Client: A proline stands out in a loop amid the helices of my target site, on a DUF4124 domain-containing protein from Xanthomonadales. The binder is a nanobody.

The target sequence: MQTLFAIALALNVSLPGATYKCRDAQGNWTAQACISAAPLPESDYIRQQRLRQAVYKQRRDVRDRLSMYCFRQDTRGSLYDCVDQQMLAYDIINQLAKQLGPISPNSAKLAGCMAENLDARSQATDYRRTMECYFLR

The starting nanobody: QVQLVESGGGLVQAGGSLRLSCAASGINVSASTVAWYRQDPGKQRALVARILLNGGTIYDDSVKGRFTISRDNAKNTVHLQMNSLKPEDTAVYYCNASYLFEVEEYWGQGTQVTVSS

Predicted starting complex, target first:
């Protein structure tokens, strides 16, 4: 946990539960209000609510798969310790993916590391091993 | 800025083949889940085929064995090979992509496929 926490601080990773934010003209996340001059505020509002709900559902689904993975892989400590460490790594890697952006060559490296560490039984990615693959290779 | 541009649609006789292409810019298809959807008039878009980060594929039951999704990372392009086409395959086909874990999706403008009897 402490090593993952230090990596999160170095990457300026937002912890779970962060409020939704808008992108600015450069595509960076910002706390600034999402002011639109267009006559579509309600469809944009509905879209943003749907995206927020999708993020919560995705995170819950990831945790559920990791619970199955950790149950079968429990070699040290409790199931909750394994799941908590994997969820922290997931959040760090999720934020790393956002910082890299969709055209960086390093996004392809990260995707490759994730694919290498997919467990077929649980359909979970081992995010700790993904971090080792990305940062140490 | 992400752009997806579909091509390869058109008119074809039943039993024929088409190859749809989705050229991506602003997003690495090697780091994305990419899919083809179809839309019939007055209906919601429906999944046709998806290719996952690990190369795994998912197909709608109605197209299994006839359609093949593939990825060309060097050209940053995804393809849908459509064989043994039926009039029921007539629709607008859309490319869809999502980068890694992001829930934000990107869509192309669509390409018309028309299969005549």
């Amino acid at each position: 946990m402490q090593t993952l926490f230090a990596i999160a601080l170095a990457l300026n990773v937002s912890l779970p539960g962060a409020t939704y934010k808008c992108r600015d003209a450069q595509g960076n996340w910002t706390a600034q209000a999402c002011i639109s001059a267009a006559p579509l505020p309600e469809s944009d509002y509905i879209r943003q609510q749907r995206l927020r709900q999708a993020v919560y559902k995705q995170r819950r689904d990831v945790r559920d798969r990791l619970s199955m993975y950790c149950f079968r892989q429990d070699t040290r400590g409790s199931l909750y310790d394994c799941v908590d460490q994997q969820m922290l790594a997931y959040d760090i890697i999720n934020q790393l993916a956002k910082q890299l952006g969709p055209i960086s060559p390093n996004s392809a490296k990260l995707a490759g590391c994730m694919a290498e560490n997919l467990d077929a039984r649980s359909q979970a990615t081992d995010y700790r091993r993904t971090m080792e693959c990305y940062f140490l290779r | 800025q992400v752009q997806l541009v579909e091509s390869g649609g058109g008119l074809v006789q039943a039993g024929g083949s088409l190859r749809l292409s989705c050229a991506a810019s602003g997003i690495n298809v090697s780091a994305s889940t990419v899919a083809w959807y179809r839309q019939d008039p007055g209906k919601q878009r429906a999944l046709v085929a998806r290719i996952l980060l690990n190369g795994g594929t998912i197909y709608d039951d109605s197209v299994k064995g006839r359609f093949t999704i593939s990825r060309d990372n060097a050209k940053n392009t995804v393809h849908l090979q459509m064989n043994s086409l039926k009039p029921e395959d007539t629709a607008v086909y859309y490319c869809n992509a999502s980068y890694l874990f992001e829930v934000e999706e990107y869509w192309g403008q669509g390409t018309q496929v028309t299969v005549s009897s």

Consultant: That is target Pro102, which meets the nanobody's CDR1 and CDR3 loops. Numbering runs sequentially along each chain, without an antibody scheme. All structures and binding changes here are computed predictions, not measurements. Each round is compared with the best design so far, the template.

Client: The first round changes binder Ser98 to Lys, in CDR3, where serine has no stable target contact. Improvement or regression?

Consultant: A predicted improvement, so Lys98 enters the template. It only grazes target Gln58, too little to explain the gain.

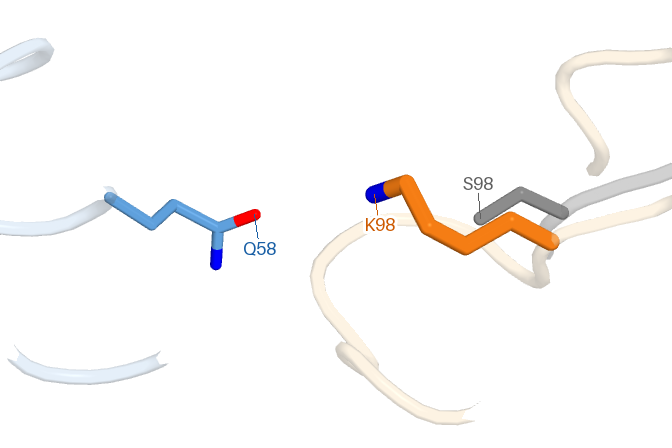
Binder Ser98 to Lys near target Gln58, with the old side chain gray, the new one orange and target residues blue. Dashes in these pictures mark polar contacts in a single prediction; the discussion ignores those that don't recur across predictions.

Client: Binder Ile27, in CDR1, rests on target Pro102. Is Ile27 to Met likely to hurt?

Consultant: No, predicted binding stays about the same, and the template keeps Ile27. Methionine also rests on Pro102, apparently an adequate hydrophobic substitute, although binder Asn28 loses its hydrogen bond to target Ser107.

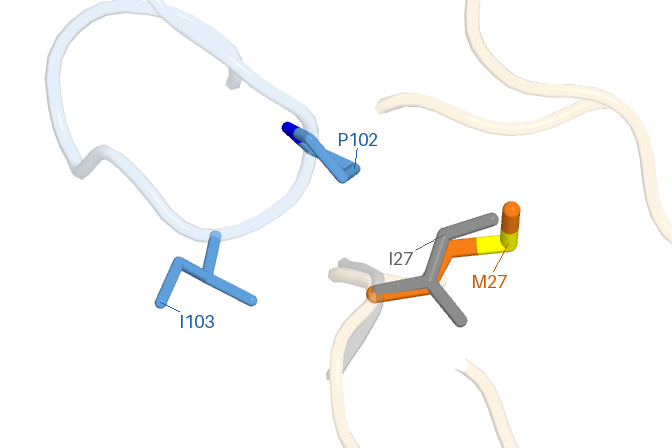
Binder Ile27 to Met, with target Pro102 and Ile103.

Client: Binder Tyr99, in CDR3, lies against target Ala97, Gly101, Pro102 and Ser107, hydrogen-bonding to the backbone of the first two. Does Tyr99 to Gln strengthen or weaken binding?

Consultant: It is predicted to weaken it greatly, so Tyr99 stays. No reliable docking emerges. A flexible, polar glutamine probably cannot replace the ring's broad packing surface.

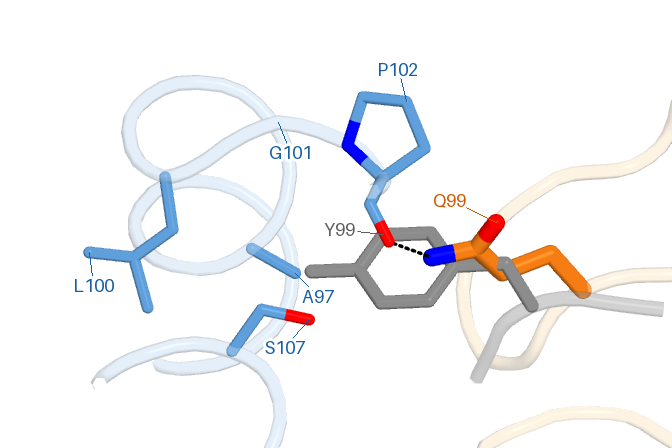
Binder Tyr99 to Gln, with target Ala97, Gly101, Pro102 and Ser107.

Client: Binder Asn28, in CDR1, shares a backbone hydrogen bond with target Pro102, touches Ile103, and hydrogen-bonds to Ser107 and the backbone of Ile103 and Ser104. With Asn28 to Leu, does the binder hold on differently?

Consultant: Yes, it is predicted to hold better, and Leu28 joins the template. It keeps the Pro102 bond and Ile103 contact but gives up the other bonds, while binder Tyr99 gains one to target Ser107. Leucine may suit the nonpolar Ile103 better, and it avoids the cost of stripping water from an amide.

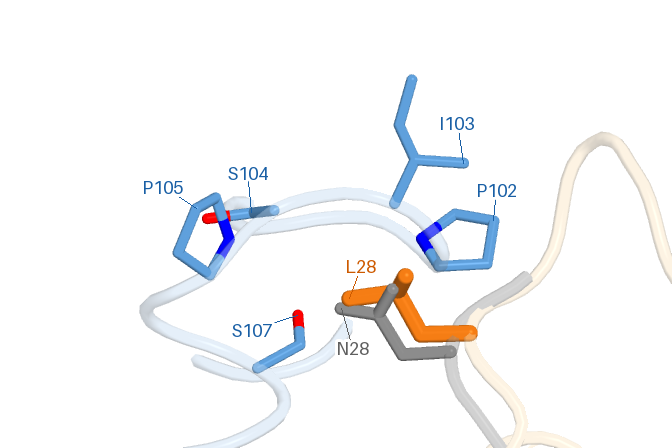
Binder Asn28 to Leu, with target Pro102, Ile103, Ser104 and Ser107.

Client: Binder Gly56, in CDR2, makes no lasting contact. How does Gly56 to Ser alter recognition?

Consultant: Predicted recognition is essentially unchanged, and the template stands. Serine does not engage the target either, which is probably why.

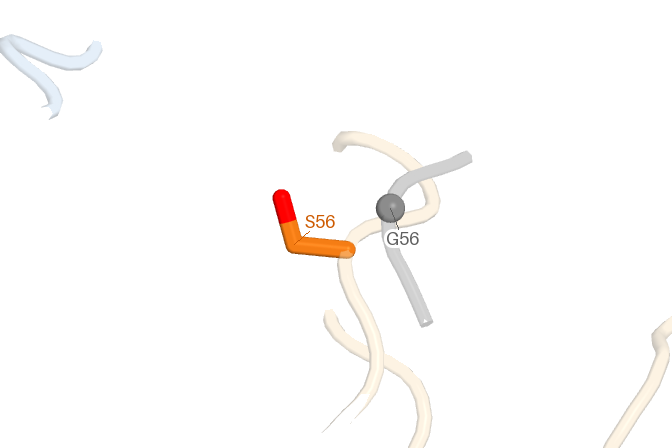
Binder Gly56 to Ser, with no target residue close enough to draw.

Client: Binder Leu100, in CDR3, sits against target Ala97, Leu110 and Ala111. Is Leu100 to Pro an improvement or a regression?

Consultant: A large predicted regression, so it is dropped. The nanobody shifts, with the proline meeting target Met114 instead and binder Glu104 touching target Leu51. Proline's short reach and constrained backbone probably disturb the loop's fit.

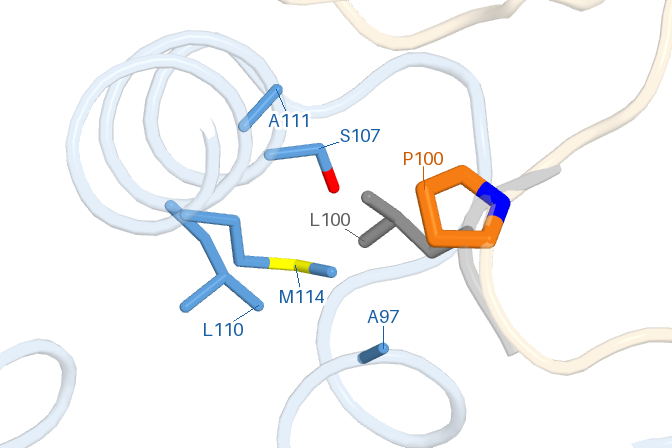
Binder Leu100 to Pro, with target Ala97, Leu110, Ala111 and Met114.

Client: Back at the binder residue resting on target Pro102, would Ile27 to Tyr hurt the interaction?

Consultant: Yes, it is expected to, and Ile27 stays. Tyrosine still touches Pro102, so the contacts offer no clear cause. Its rigid ring may fit less comfortably than isoleucine or methionine.

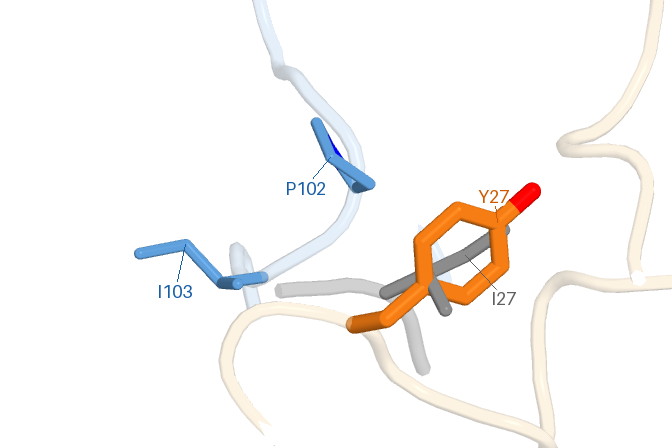
Binder Ile27 to Tyr, with target Pro102 and Ile103.

Client: This round pairs binder Asn54 to Phe, in CDR2, with Val103 to Tyr, in CDR3. In the template, Asn54 touches target Ala115, and Val103 touches target Ala54, Val55 and Gln58. Stronger or weaker?

Consultant: Predicted binding is far weaker, and neither mutation is kept. The nanobody cannot be placed with confidence. Added bulk may crowd the helices, but this round cannot apportion the blame.

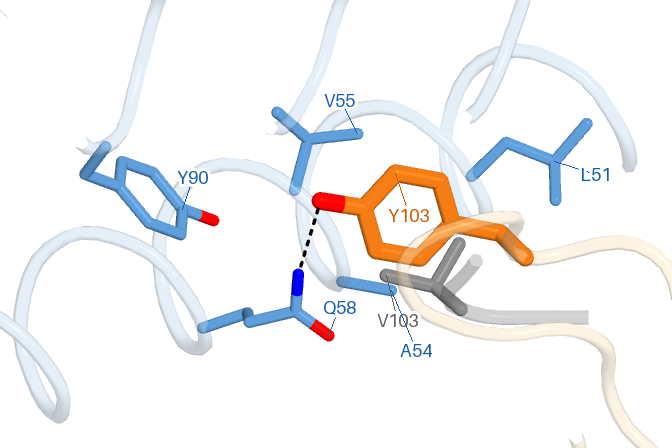
Binder Val103 to Tyr, with target Leu51, Ala54, Val55, Gln58 and Tyr90.

Client: Binder Ser30, in CDR1, brushes target Ala108 and Ala111. Does Ser30 to Val change the hold?

Consultant: Not really; the modelled hold is much as before, so Ser30 remains. Valine settles against Ala108 and binder Asn54 reaches target Leu118, but these contacts seem to add little.

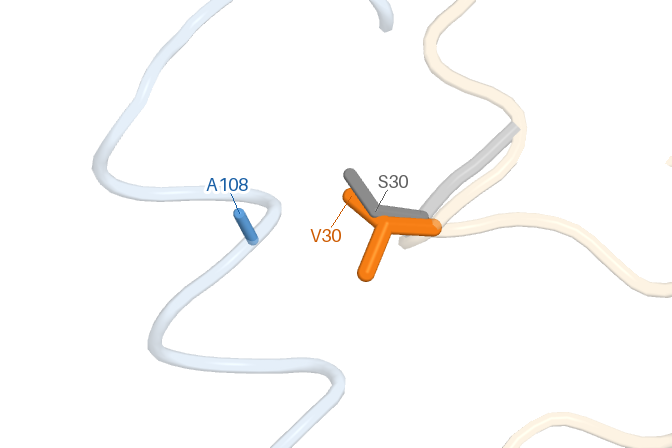
Binder Ser30 to Val, with target Ala108.

Client: How do binder Ile27 to Trp and Tyr99 to Val together alter recognition? Both old residues touch target Pro102, and the tyrosine also packs and hydrogen-bonds with target Ala97, Gly101 and Ser107.

Consultant: Predicted recognition worsens sharply, and the template stands. There is no trustworthy bound arrangement to inspect. Losing the ring at 99 would fit the glutamine result, but the bulky tryptophan could contribute too.

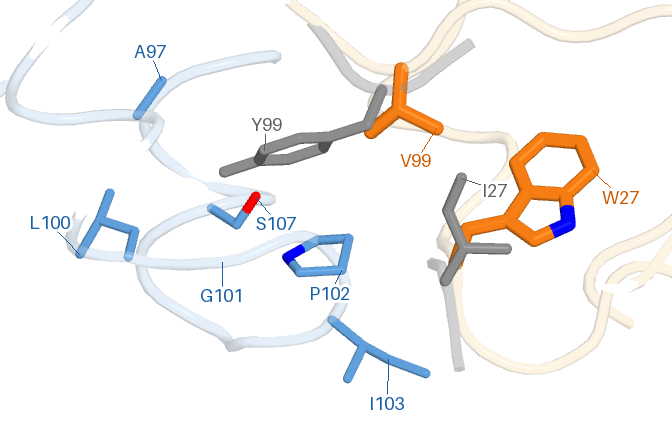
Binder Tyr99 to Val and Ile27 to Trp, with target Ala97, Gly101, Pro102, Ile103 and Ser107.

Client: Binder Gly26, in CDR1, skims target Pro102 and Ile103. Is Gly26 to Leu a gain or a setback?

Consultant: Neither; it is predicted to perform on par and is not carried forward. Leucine leans on Ile103, a contact perhaps too peripheral to matter.

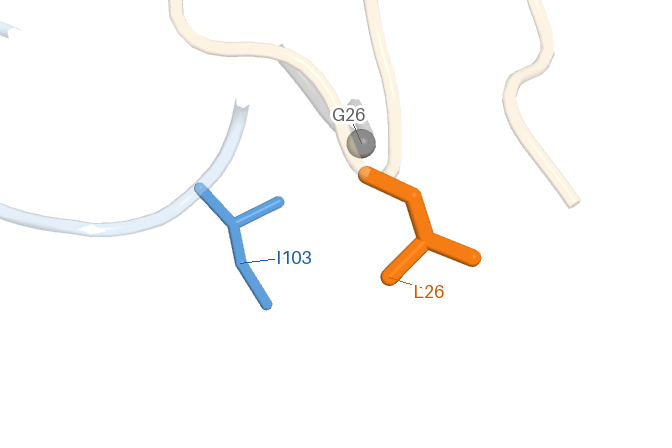
Binder Gly26 to Leu, with target Ile103.

Client: Binder Glu105, in CDR3, has no consistent target partner. Is Glu105 to Ser likely to hurt?

Consultant: No, it is actually predicted to help, and Ser105 enters the template. Serine has no partner either. Binder Glu104 gains contact with target Leu51, while binder Leu100 loses target Leu110. The contacts leave the gain unexplained, though an indirect effect of charge or loop shape is possible.

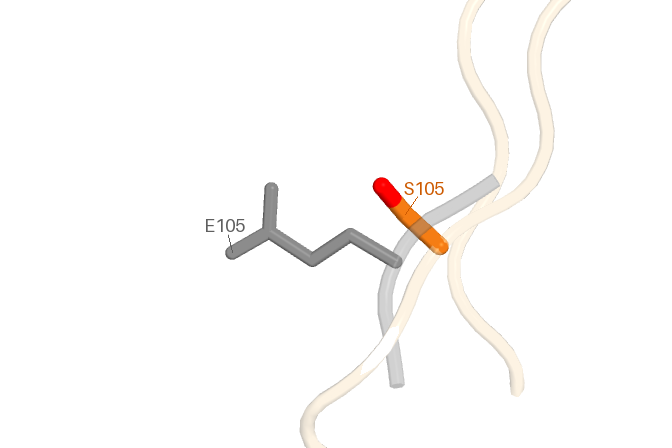
Binder Glu105 to Ser, with no target residue close enough to draw.

Client: Next door, binder Glu104 forms a salt bridge with target Arg47 besides touching Leu51. Does Glu104 to Ile strengthen or weaken binding?

Consultant: It is predicted to weaken it, so Glu104 stays. Isoleucine retains the Leu51 contact but cannot pair with arginine's positive charge, the likely cause of the loss.

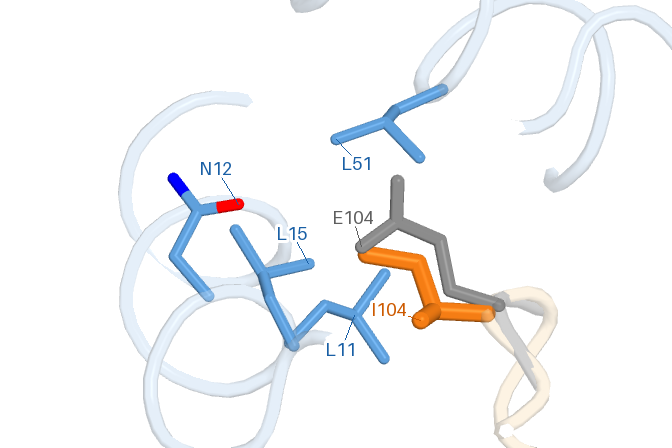
Binder Glu104 to Ile, with the old binder laid onto the new pose and target Leu11, Asn12, Leu15 and Leu51 drawn.

Client: Binder Ile27 touches target Pro102, and binder Leu100 now touches target Ala97 and Ala111. With Ile27 to Thr and Leu100 to Met, does the hold change?

Consultant: Yes, the predicted hold loosens, and both are dropped. Threonine trades Pro102 for target Ala108 and hydrogen bonds to Ser107 and the Ser104 backbone. Methionine keeps leucine's partners and adds target Ser107 and Leu110. More contacts need not mean a better fit. Leaving the proline may be costly, but neither mutation is tested alone.

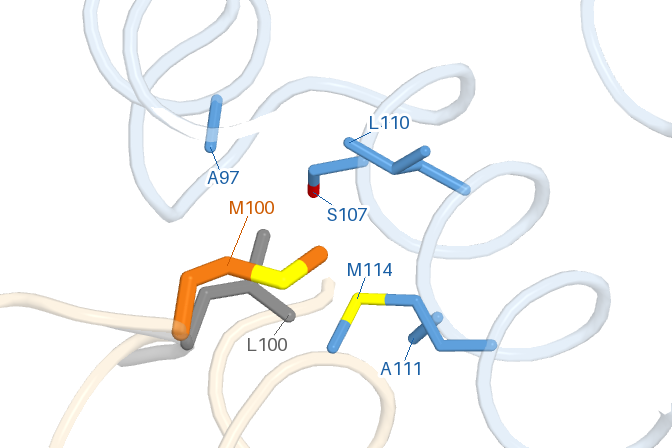
Binder Leu100 to Met, with target Ala97, Ser107, Leu110, Ala111 and Met114.

Client: How does binder Val103 to Tyr alone alter recognition? The valine currently lies against target Ala54 and Val55.

Consultant: Predicted recognition worsens, so Val103 remains. Tyrosine keeps both contacts and adds target Gln58, but binder Glu104 comes off target Leu51. The larger ring may displace its neighbor along this helix.

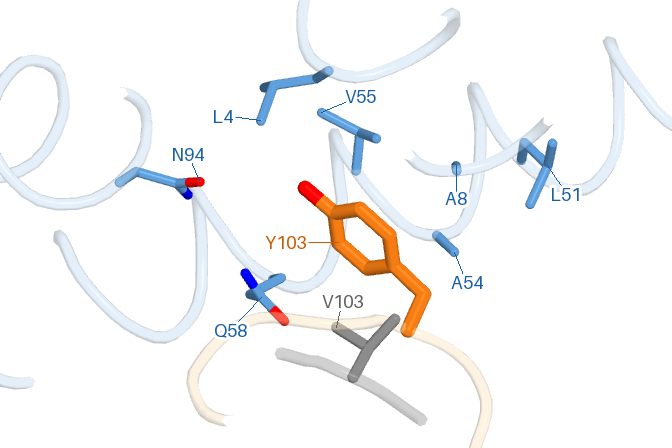
Binder Val103 to Tyr, with target residues including Leu51, Ala54, Val55 and Gln58.

Client: This round combines binder Leu100 to Ile and Glu102 to Asp, in CDR3. The leucine touches target Ala97 and Ala111, and the glutamate just reaches target Gln58. Improvement or regression?

Consultant: A predicted improvement, and both join the template. Ile100 nestles against target Ala97, Leu110 and Met114, while Asp102 still only brushes Gln58. Binder Leu53 gains target Ala111, and binder Val103 gains target Gln58. Isoleucine's branching may suit this hydrophobic patch, but the shorter acid could also matter, so the credit belongs to the pair.

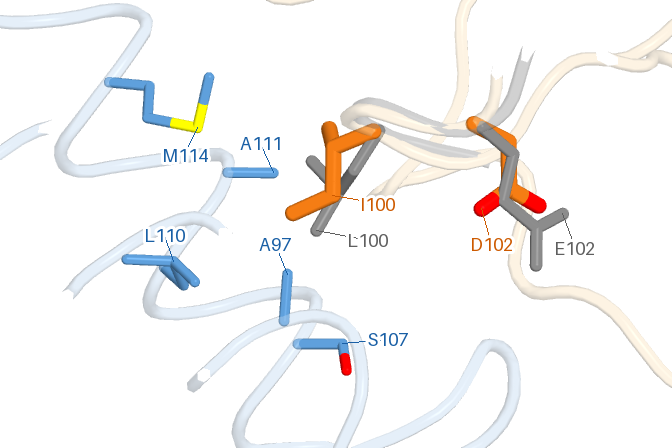
Binder Leu100 to Ile and Glu102 to Asp, with target Ala97, Leu110, Ala111 and Met114.

Client: Would binder Tyr99 to Phe hurt? The tyrosine still covers target Ala97, Gly101, Pro102 and Ser107, hydrogen-bonding to all but the proline.

Consultant: No, the predicted interaction stays about the same, and the template keeps Tyr99. Phenylalanine preserves the packing without those hydrogen bonds, and binder Ile100 gains target Ala111. Set beside the glutamine result, this suggests the ring matters more than the hydroxyl.

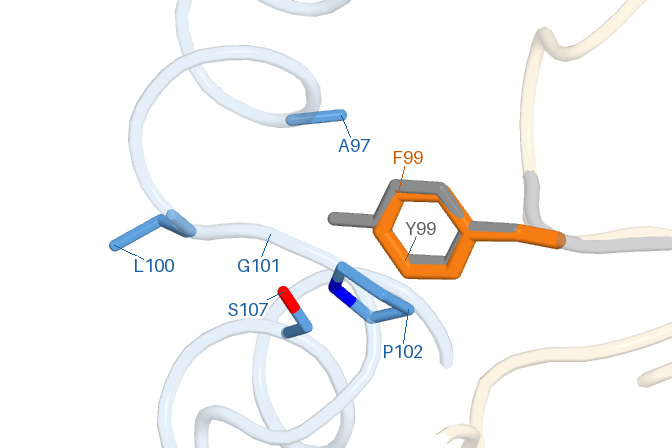
Binder Tyr99 to Phe, with target Ala97, Gly101, Pro102 and Ser107.

Client: Which design comes out best overall?

Consultant: The one carrying Asn28 to Leu, Ser98 to Lys, Leu100 to Ile, Glu102 to Asp and Glu105 to Ser. It is predicted to bind far better than the start, with a confidently modelled interface.

Its sequence: QVQLVESGGGLVQAGGSLRLSCAASGILVSASTVAWYRQDPGKQRALVARILLNGGTIYDDSVKGRFTISRDNAKNTVHLQMNSLKPEDTAVYYCNAKYIFDVESYWGQGTQVTVSS

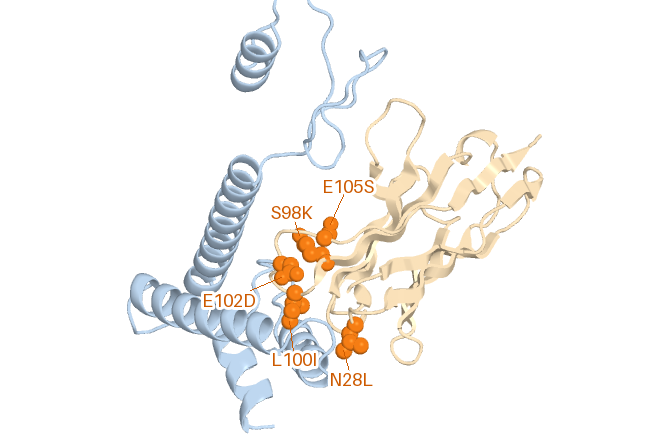
The final complex, target pale blue and binder pale orange, with side chains that differ from the start as orange spheres.

Client: So what does this target want from a binder?

Consultant: The predictions favor a closely fitted hydrophobic center in CDR3. Binder position 99 wants an aromatic ring, tyrosine or phenylalanine, against target Ala97, Gly101, Pro102 and Ser107. Position 100 suits a branched aliphatic side chain facing target Leu110 and Met114, with isoleucine best when accompanied by binder Asp102. Binder Phe101 sits among target Tyr90, Ile93, Asn94, Ala97, Met114 and Tyr127 and looks central, though no round tests it.

Around that center, they favor aliphatic residues at binder 27 and 28 for target Pro102 and Ile103, a compact valine at binder 103 for target Ala54 and Val55, and glutamate at binder 104 for target Arg47. Binder Lys98 and Ser105 are favored too, for unclear reasons.

On the binder, the predictions argue against losing the ring at 99, proline at 100, tyrosine at 27 or 103, and trading the salt bridge at 104 for hydrophobic contact alone.